Editing a minibinder against a dinitrogenase cofactor biosynthesis protein

The target is a dinitrogenase iron-molybdenum cofactor biosynthesis domain-containing protein, or possibly one domain of it.

Target sequence: MRVAIPAEDDRGIKSNVSKHFGRSRYFVFVDIEGEDVKNVEVVEVPFEEHGPGDLPNFIKDHGAKIVLTYGIGRRAIEYFNSLGISVVTGVYGRISDVIKAFIGGKLKIDYDWKEKIEKEH

Starting binder sequence: MRILSVHFYLKGKIRLQLIILINKYGVTVLGVQFIDDEDDELSEEEKAEIQRMADEFIKKHGLKIAEQ

The two are predicted to dock like this:
Amino acid sequence: MRVAIPAEDDRGIKSNVSKHFGRSRYFVFVDIEGEDVKNVEVVEVPFEEHGPGDLPNFIKDHGAKIVLTYGIGRRAIEYFNSLGISVVTGVYGRISDVIKAFIGGKLKIDYDWKEKIEKEH
Amino acid sequence: MRILSVHFYLKGKIRLQLIILINKYGVTVLGVQFIDDEDDELSEEEKAEIQRMADEFIKKHGLKIAEQ
């Protein structure tokens, strides 16, 4: 199973989960089989301007089945659902920690992420 | 490892989504998220209703909720 995670920078699993899915310039793709991480790929988004389906289609084309993100807009969620891709919101912290918690079924979720993003700036 | 999405509807639209992880540790709810529509936001009573629907599903199927 391939997992996609928006990253704040190009440091891969040492990066933090980006707070804004739509603004992320980098994605970390992680291949997980059972409890094992089989592959990690860092990909720069190949476009700067995008419509509401461009990032979802980019993620689909890279084979991801689930997205772990902090913030995301409703239209992007709807696009992901139409593509058969699951989205978990409120995910935060260092991507290496997030992957470990995801595998263990102990993922920490900030249920207030939407209010925090709206208050921030 | 498998991922399932379970959708709950109110007012003809998907309003709440459960993300479920199936692995060797069992079946775990990773996330419960409201899907808001700016033009048709749910009232607090409606949010409580859809939450109860999800809670009943979790209870009926004996699902675990991710800790922390």
């Amino acid at each position: 199973m391939r997992v996609a995670i928006p990253a704040e920078d190009d440091r891969g699993i040492k990066s933090n989960v980006s707070k804004h899915f739509g603004r992320s310039r980098y994605f970390v793709f992680v291949d997980i089989e059972g409890e094992d991480v089989k592959n990690v790929e860092v990909v720069e988004v190949p476009f700067e301007e995008h419509g509401p389906g461009d990032l979802p289609n980019f993620i689909k084309d890279h084979g991801a089945k689930i997205v772990l993100t902090y913030g995301i807009g409703r239209r992007a969620i709807e696009y992901f659902n139409s593509l058969g891709i699951s989205v978990v919101t409120g995910v935060y912290g260092r991507i290496s920690d997030v992957i470990k918690a995801f595998i263990g079924g102990k993922l920490k979720i900030d249920y207030d992420w939407k209010e925090k993003i709206e208050k921030e700036h | 490892m498998r991922i399932l999405s379970v959708h709950f509807y109110l007012k003809g639209k998907i309003r709440l989504q459960l993300i479920i992880l199936i692995n060797k540790y069992g079946v775990t709810v990773l996330g419960v998220q409201f899907i808001d529509d700016e033009d048709d936001e749910l009232s607090e009573e409606e949010k409580a209703e859809i939450q109860r629907m999800a809670d009943e599903f979790i209870k009926k199927h004996g699902l675990k909720i991710a800790e922390q």

All structures and binding outcomes here are computed, and none is measured in an assay.

What happens if the binder's leucine 30, in its third strand, is changed to valine? The starting design, our first template, has no reliable placement on the target, so its residues have no known partners. The calculation rates the variant about the same, and the template stays. Valine keeps the position hydrophobic, but the placement remains uncertain.

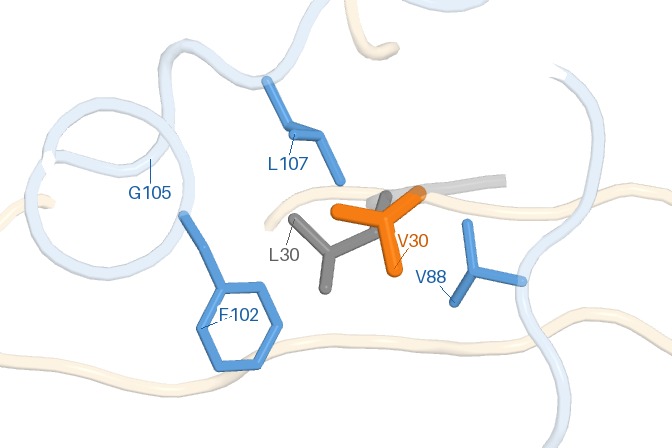
Leucine 30 to valine near target Val88, Phe102, Gly105 and Leu107, with the old side chain gray, the new one orange and target residues blue. These views use one predicted model apiece and draw its polar contacts as dashes; some don't hold up in repeat predictions, and the text doesn't count them.

Suppose we change leucine 21 to phenylalanine and leucine 30 to lysine in the strands, with tyrosine 25 to tryptophan and isoleucine 35 to aspartate in the loops? This variant is expected to be a weaker binder. It has no dependable pose either, and we cannot separate the added aromatic bulk from the added charges.

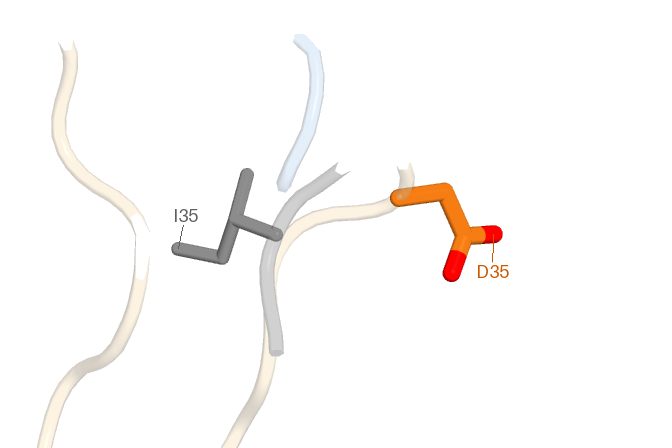
Isoleucine 35 to aspartate, with the old binder laid onto the new pose and no target residue close enough to draw.

What about two loop edits, tyrosine 25 to proline and alanine 66 to aspartate? The pair is disfavored by the calculation. Proline restricts the backbone and aspartate adds a negative charge, but without a trustworthy complex, neither can be singled out.

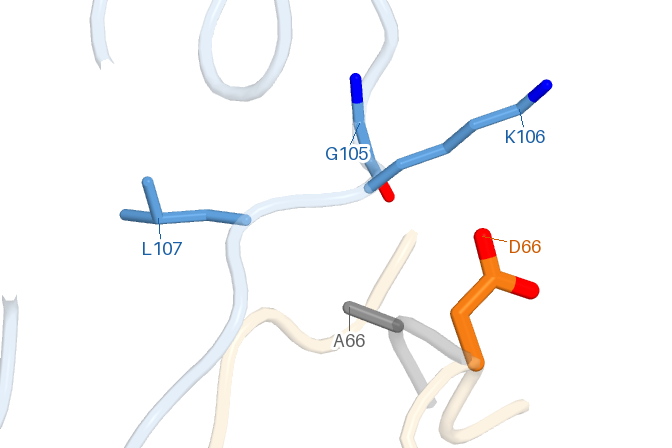
Alanine 66 to aspartate near target Gly105, Lys106 and Leu107.

Does changing lysine 24 to arginine, in a binder loop, matter? Expected affinity is essentially unchanged, and the edit is not kept. The pose is still unresolved. Both side chains are long and positive, which may make them interchangeable here.

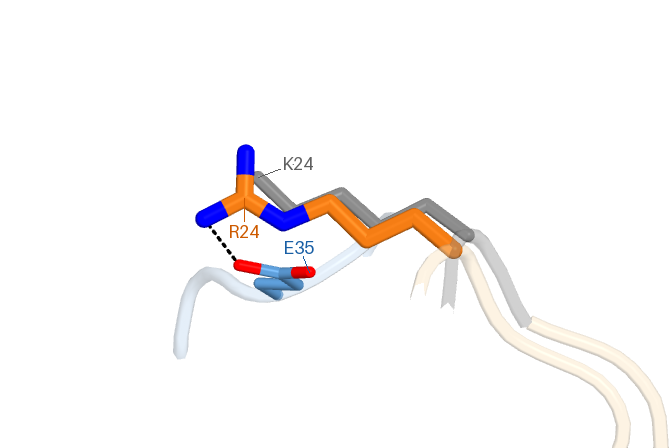
Lysine 24 to arginine near target Glu35.

Now take methionine 1 to phenylalanine, isoleucine 35 to leucine and glutamine 68 to glutamate, all in loops, plus leucine 30 to asparagine. Which way does the prediction go? The edits are expected to reduce affinity. Asparagine makes a hydrophobic strand position polar, one possible cost among several, and no reliable contacts are available to decide.

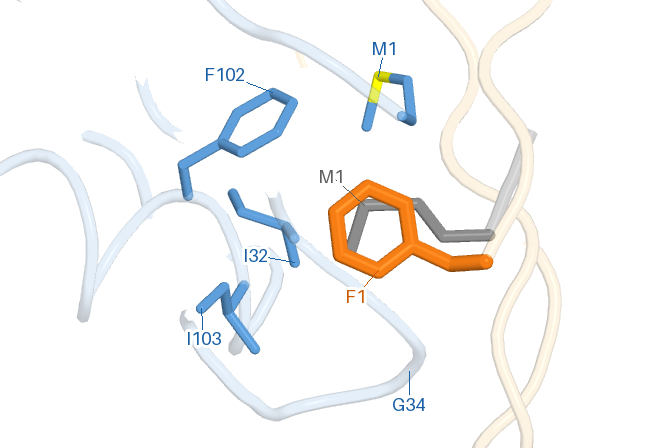
Methionine 1 to phenylalanine near target Met1, Ile32, Phe102 and Ile103.

How do the strands respond to serine 5 to tryptophan, glutamine 17 to methionine, leucine 21 to lysine and leucine 30 to phenylalanine? The calculation disfavors this variant. Two polar side chains become hydrophobic while one leucine gains a charge and another a ring. With the placement still in doubt, the cause stays open.

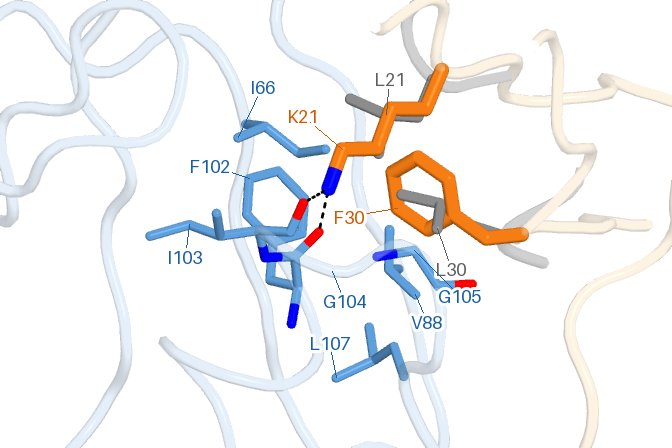
Leucine 30 to phenylalanine and leucine 21 to lysine near target Ile66, Val88, Phe102 and Leu107.

And if serine 5 to arginine, threonine 28 to aspartate and leucine 30 to tyrosine, all in strands, join glutamate 67 to aspartate in the tail? A weaker binder is expected. The strands acquire charge and bulk, but there is no firm model of the complex to show which matters.

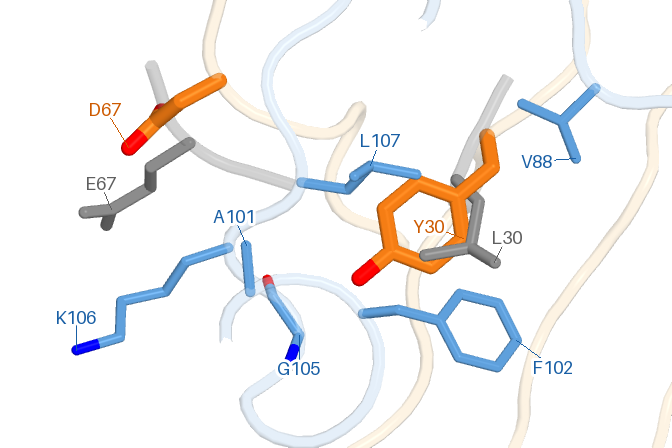
Leucine 30 to tyrosine and glutamate 67 to aspartate near target Val88, Phe102, Lys106 and Leu107.

What follows from changing isoleucine 14 to valine, in the second strand? The calculation has no real preference, so the template stands. Val14 makes no lasting contact with the target, which may be why losing one carbon matters so little.

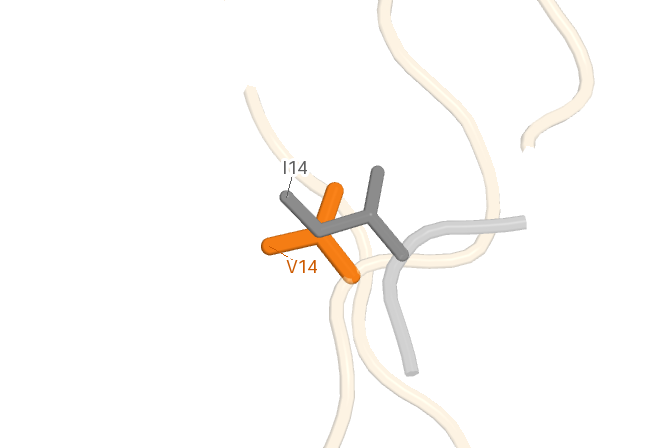
Isoleucine 14 to valine, with no target residue close enough to draw.

Further along that strand, what does leucine 21 to tyrosine do by itself? It is expected to reduce affinity. The pose is uncertain, so we can only infer that this position prefers leucine to a ring or a polar group. The earlier variants with phenylalanine and lysine agree, though they carried other edits.

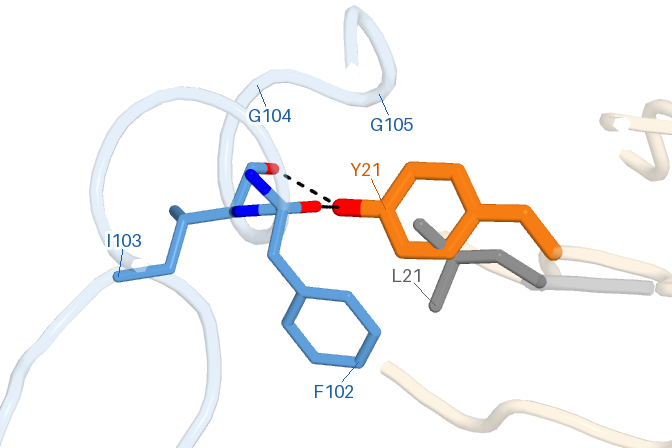
Leucine 21 to tyrosine near target Phe102, Ile103, Gly104 and Gly105.

How does leucine 30 to arginine fare alone? It is disfavored by the calculation, again without a credible pose. Since valine is tolerated, and every variant with a charged, polar or aromatic residue here has fallen behind, position 30 probably needs an aliphatic side chain.

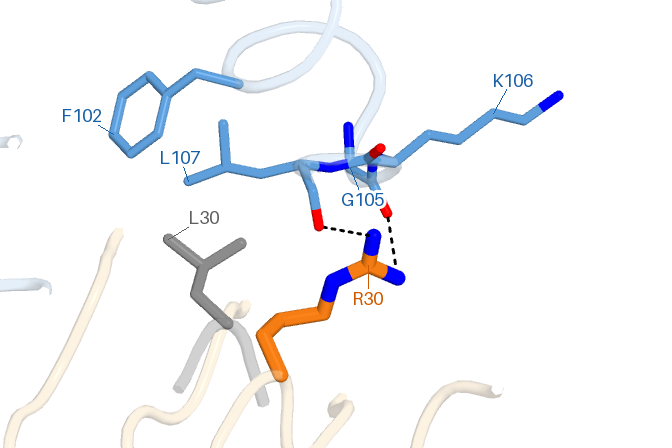
Leucine 30 to arginine near target Phe102, Gly105, Lys106 and Leu107.

What should we expect from asparagine 23 to leucine in the second strand, with glutamate 67 to phenylalanine in the tail? The variant is expected to be a weaker binder. Both edits trade polar groups for hydrophobic ones, but no dependable contacts emerge to explain the result.

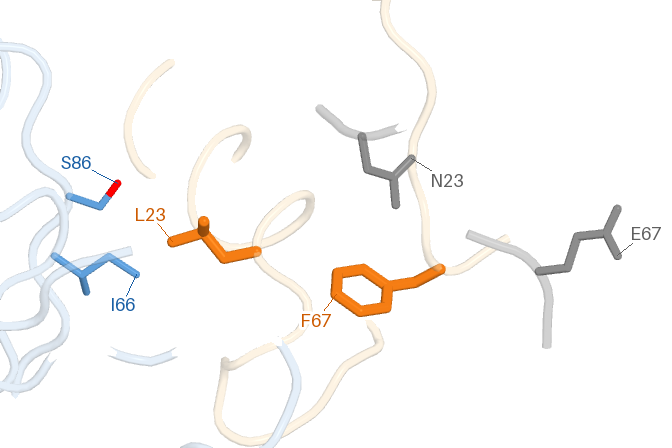
Glutamate 67 to phenylalanine and asparagine 23 to leucine, with the old binder laid onto the new pose and target Ile66 and Ser86 drawn.

What if the only edit is isoleucine 19 to phenylalanine, in the middle of the second strand? Affinity is expected to fall. A rigid ring may fit poorly where a branched side chain sits, though the unresolved pose leaves that a guess.

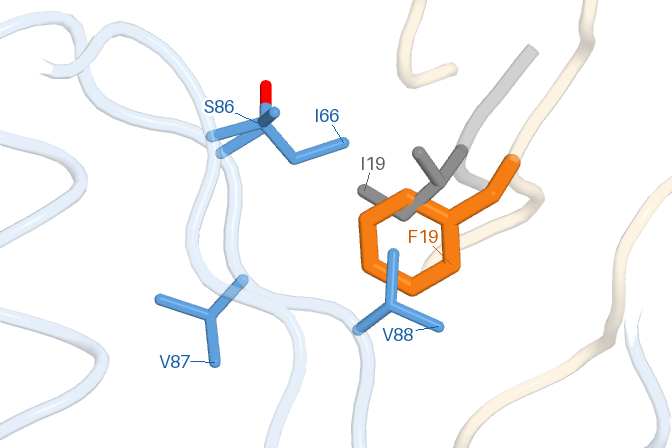
Isoleucine 19 to phenylalanine near target Ile66, Ser86, Val87 and Val88.

Consider isoleucine 14 to methionine, asparagine 23 to histidine, leucine 30 to glutamate and glutamine 33 to glutamate. How does this set of strand edits compare? The calculation disfavors it and again finds no reliable placement. A charge at position 30 is a plausible cost, given the arginine result, but this variant does not isolate it.

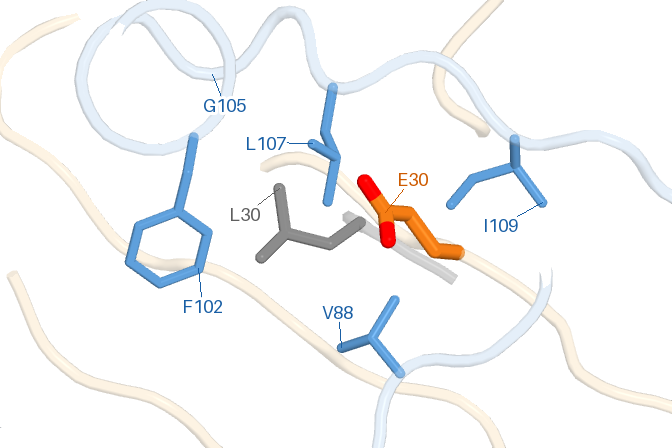
Leucine 30 to glutamate near target Val88, Phe102, Leu107 and Ile109.

What comes of aspartate 37 to glutamine, in the acidic loop after the third strand? Like the rest of the template, Asp37 has no established partner. The edit is expected to enhance affinity greatly, and the variant becomes the template.

The complex now has a defined pose. The binder's Leu21 and Leu30 lie against target Phe102, Leu30 also meets target Val88, and binder Ile19 rests on target Ser86. Yet Gln37 itself has no persistent contact, so its contacts do not explain the gain. Removing a charge from a crowded acidic stretch may act indirectly.

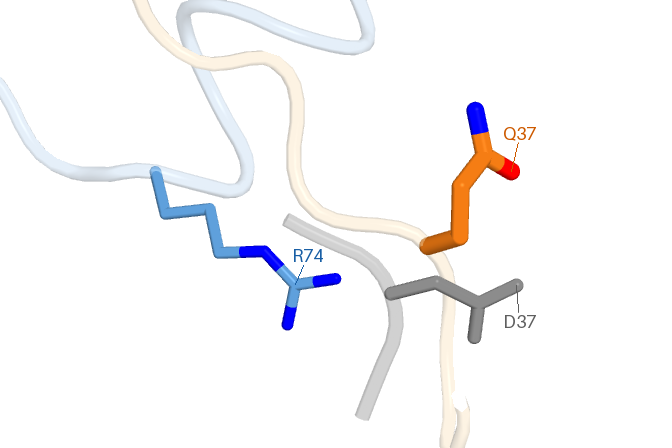
Aspartate 37 to glutamine near target Arg74, with the old binder laid onto the new pose.

What happens when isoleucine 14 to leucine, leucine 30 to isoleucine and glycine 31 to alanine come together with glutamine 37 to aspartate, reversing the previous edit? Of the old residues, only Leu30 holds steady contacts, with target Val88 and Phe102. The variant is favored by the calculation, and all four edits enter the template.

The pose shifts. Binder Ile30 sits against target Phe102 and Gly105, while Ala31 grazes target Val88 and Tyr111. Target Arg74 forms a backbone hydrogen bond with binder Leu14 and packs against Asp37. Elsewhere, binder Ser5 hydrogen-bonds to target Ser86, His7 meets target Asn81, and Gln17 bonds to the backbone of target Val87. In exchange, binder Ile19 leaves target Ser86, Leu21 leaves target Phe102, and Asn23 loses its bond to the backbone of target Ile103.

Isoleucine and alanine both suit a strand better than the residues they replace, which may help, but no single edit can take the credit. The value of aspartate at 37 seems to depend on its surroundings.

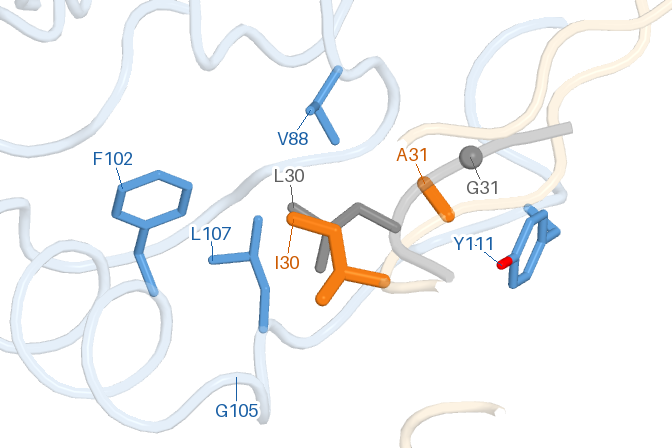
Leucine 30 to isoleucine and glycine 31 to alanine near target Val88, Phe102, Gly105 and Tyr111.

Where do histidine 7 to asparagine and isoleucine 35 to valine take us? His7, in the first strand, rests on target Asn81. Ile35, in a loop, lies against target Arg74 and Ile77 and makes a backbone hydrogen bond to Arg74. Expected affinity is about the same, and the template is retained.

Asn7 only brushes Asn81, and Val35 keeps its hold on Arg74 but no longer reaches Ile77. The binder's Gln17, Gln33 and Asp36 also lose contacts with target Val87, Val88 and Lys114, respectively. These particular interactions may contribute little, since the prediction holds without them.

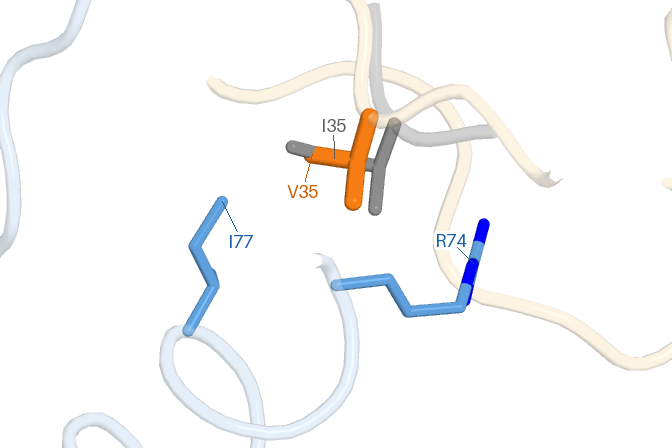
Isoleucine 35 to valine near target Arg74 and Ile77.

What about methionine 1 to leucine, with isoleucine 50 to valine? The binder's Met1 nestles among target Met1, Ile32, Phe102 and Ile103, whereas Ile50, in the helix, has no regular target partner. The variant is expected to be a stronger binder and takes over as the template.

Leu1 touches just Met1 and Phe102 of the target, and Val50 stays off the interface. Binder Asp40 gains a salt bridge to target Arg74, while Gln17 loses its bond to the target's Val87 backbone. The new charge pairing may contribute, as may a neater fit of leucine on the hydrophobic patch, but the two edits are not tested separately.

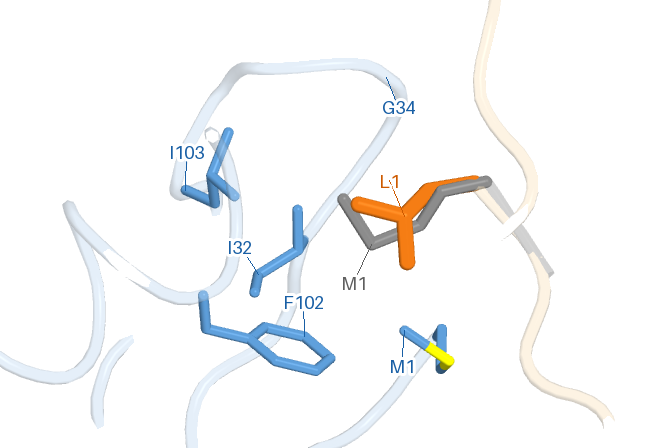
Methionine 1 to leucine near target Met1, Ile32, Phe102 and Ile103.

How do serine 5 to threonine and aspartate 36 to glutamate play out? Ser5, in the first strand, hydrogen-bonds to target Ser86. Asp36, in the acidic loop, holds target Lys114 through a backbone hydrogen bond and a salt bridge. These edits are expected to reduce affinity and are dropped.

Thr5 keeps the bond to Ser86. Glu36 keeps the backbone bond but loses the salt bridge, and binder Asp37 and Asp40 lose theirs with target Arg74. Binder Leu14 and Ile35 gain backbone bonds to Arg74, and Ala31 meets target Ile109, apparently without making up the loss. The longer glutamate may disturb the loop's charge pairing, although threonine could share the responsibility.

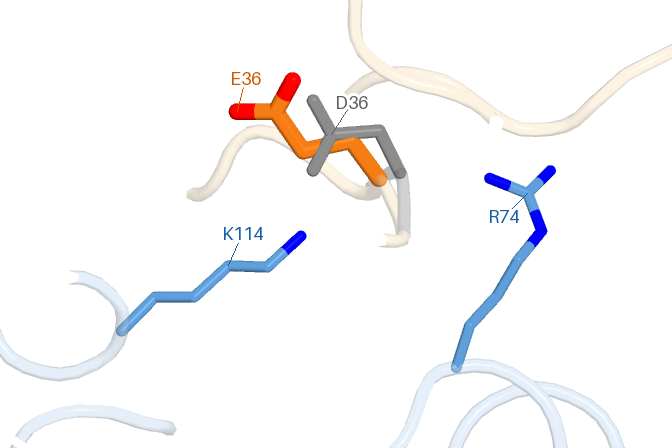
Aspartate 36 to glutamate near target Arg74 and Lys114.

The best design overall is therefore the template carrying Leu1, Leu14, Ile30, Ala31 and Val50, with Asp37 restored. It is expected to be a far stronger binder than the start, and its interface is predicted with confidence.

Final binder sequence: LRILSVHFYLKGKLRLQLIILINKYGVTVIAVQFIDDEDDELSEEEKAEVQRMADEFIKKHGLKIAEQ

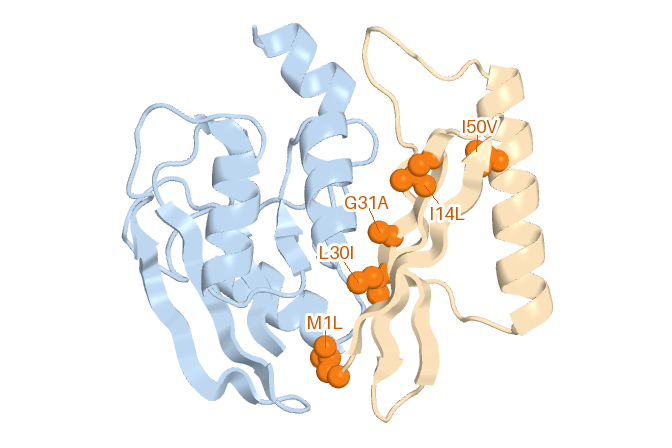
The whole final complex, with the target pale blue, the binder pale orange and side chains that differ from the start as orange spheres.

What, then, does this target want from a binder? The predictions favor aliphatic side chains around target Phe102, supplied by binder Leu1, Ile3, Leu21 and Ile30, with Ile19 on target Val88 and Ile35 against target Arg74 and Ile77. They disfavor phenylalanine at 19, tyrosine at 21 and arginine at 30. Other charged, polar or aromatic residues at 30 also look unpromising, though they appear only in combinations.

Beside this hydrophobic core, the favored design places polar groups: Ser5 bonds to target Ser86, Gln17 to target Asn81, Gln33 to the backbone of target Val87 and Thr89, and Gln68 to the backbone of target Leu107 and Ile109. Binder Val32 adds a backbone bond to target Tyr111.

The predictions also favor short acidic side chains facing the target's positive charges, with binder Asp36 on Lys114 and Asp37 and Asp40 on Arg74, while binder Arg15 remains a possible source of repulsion near Arg74. This loop seems sensitive to context, since glutamine at 37 is strongly favored in the starting sequence. In the final arrangement, the calculation favors keeping its salt bridges intact.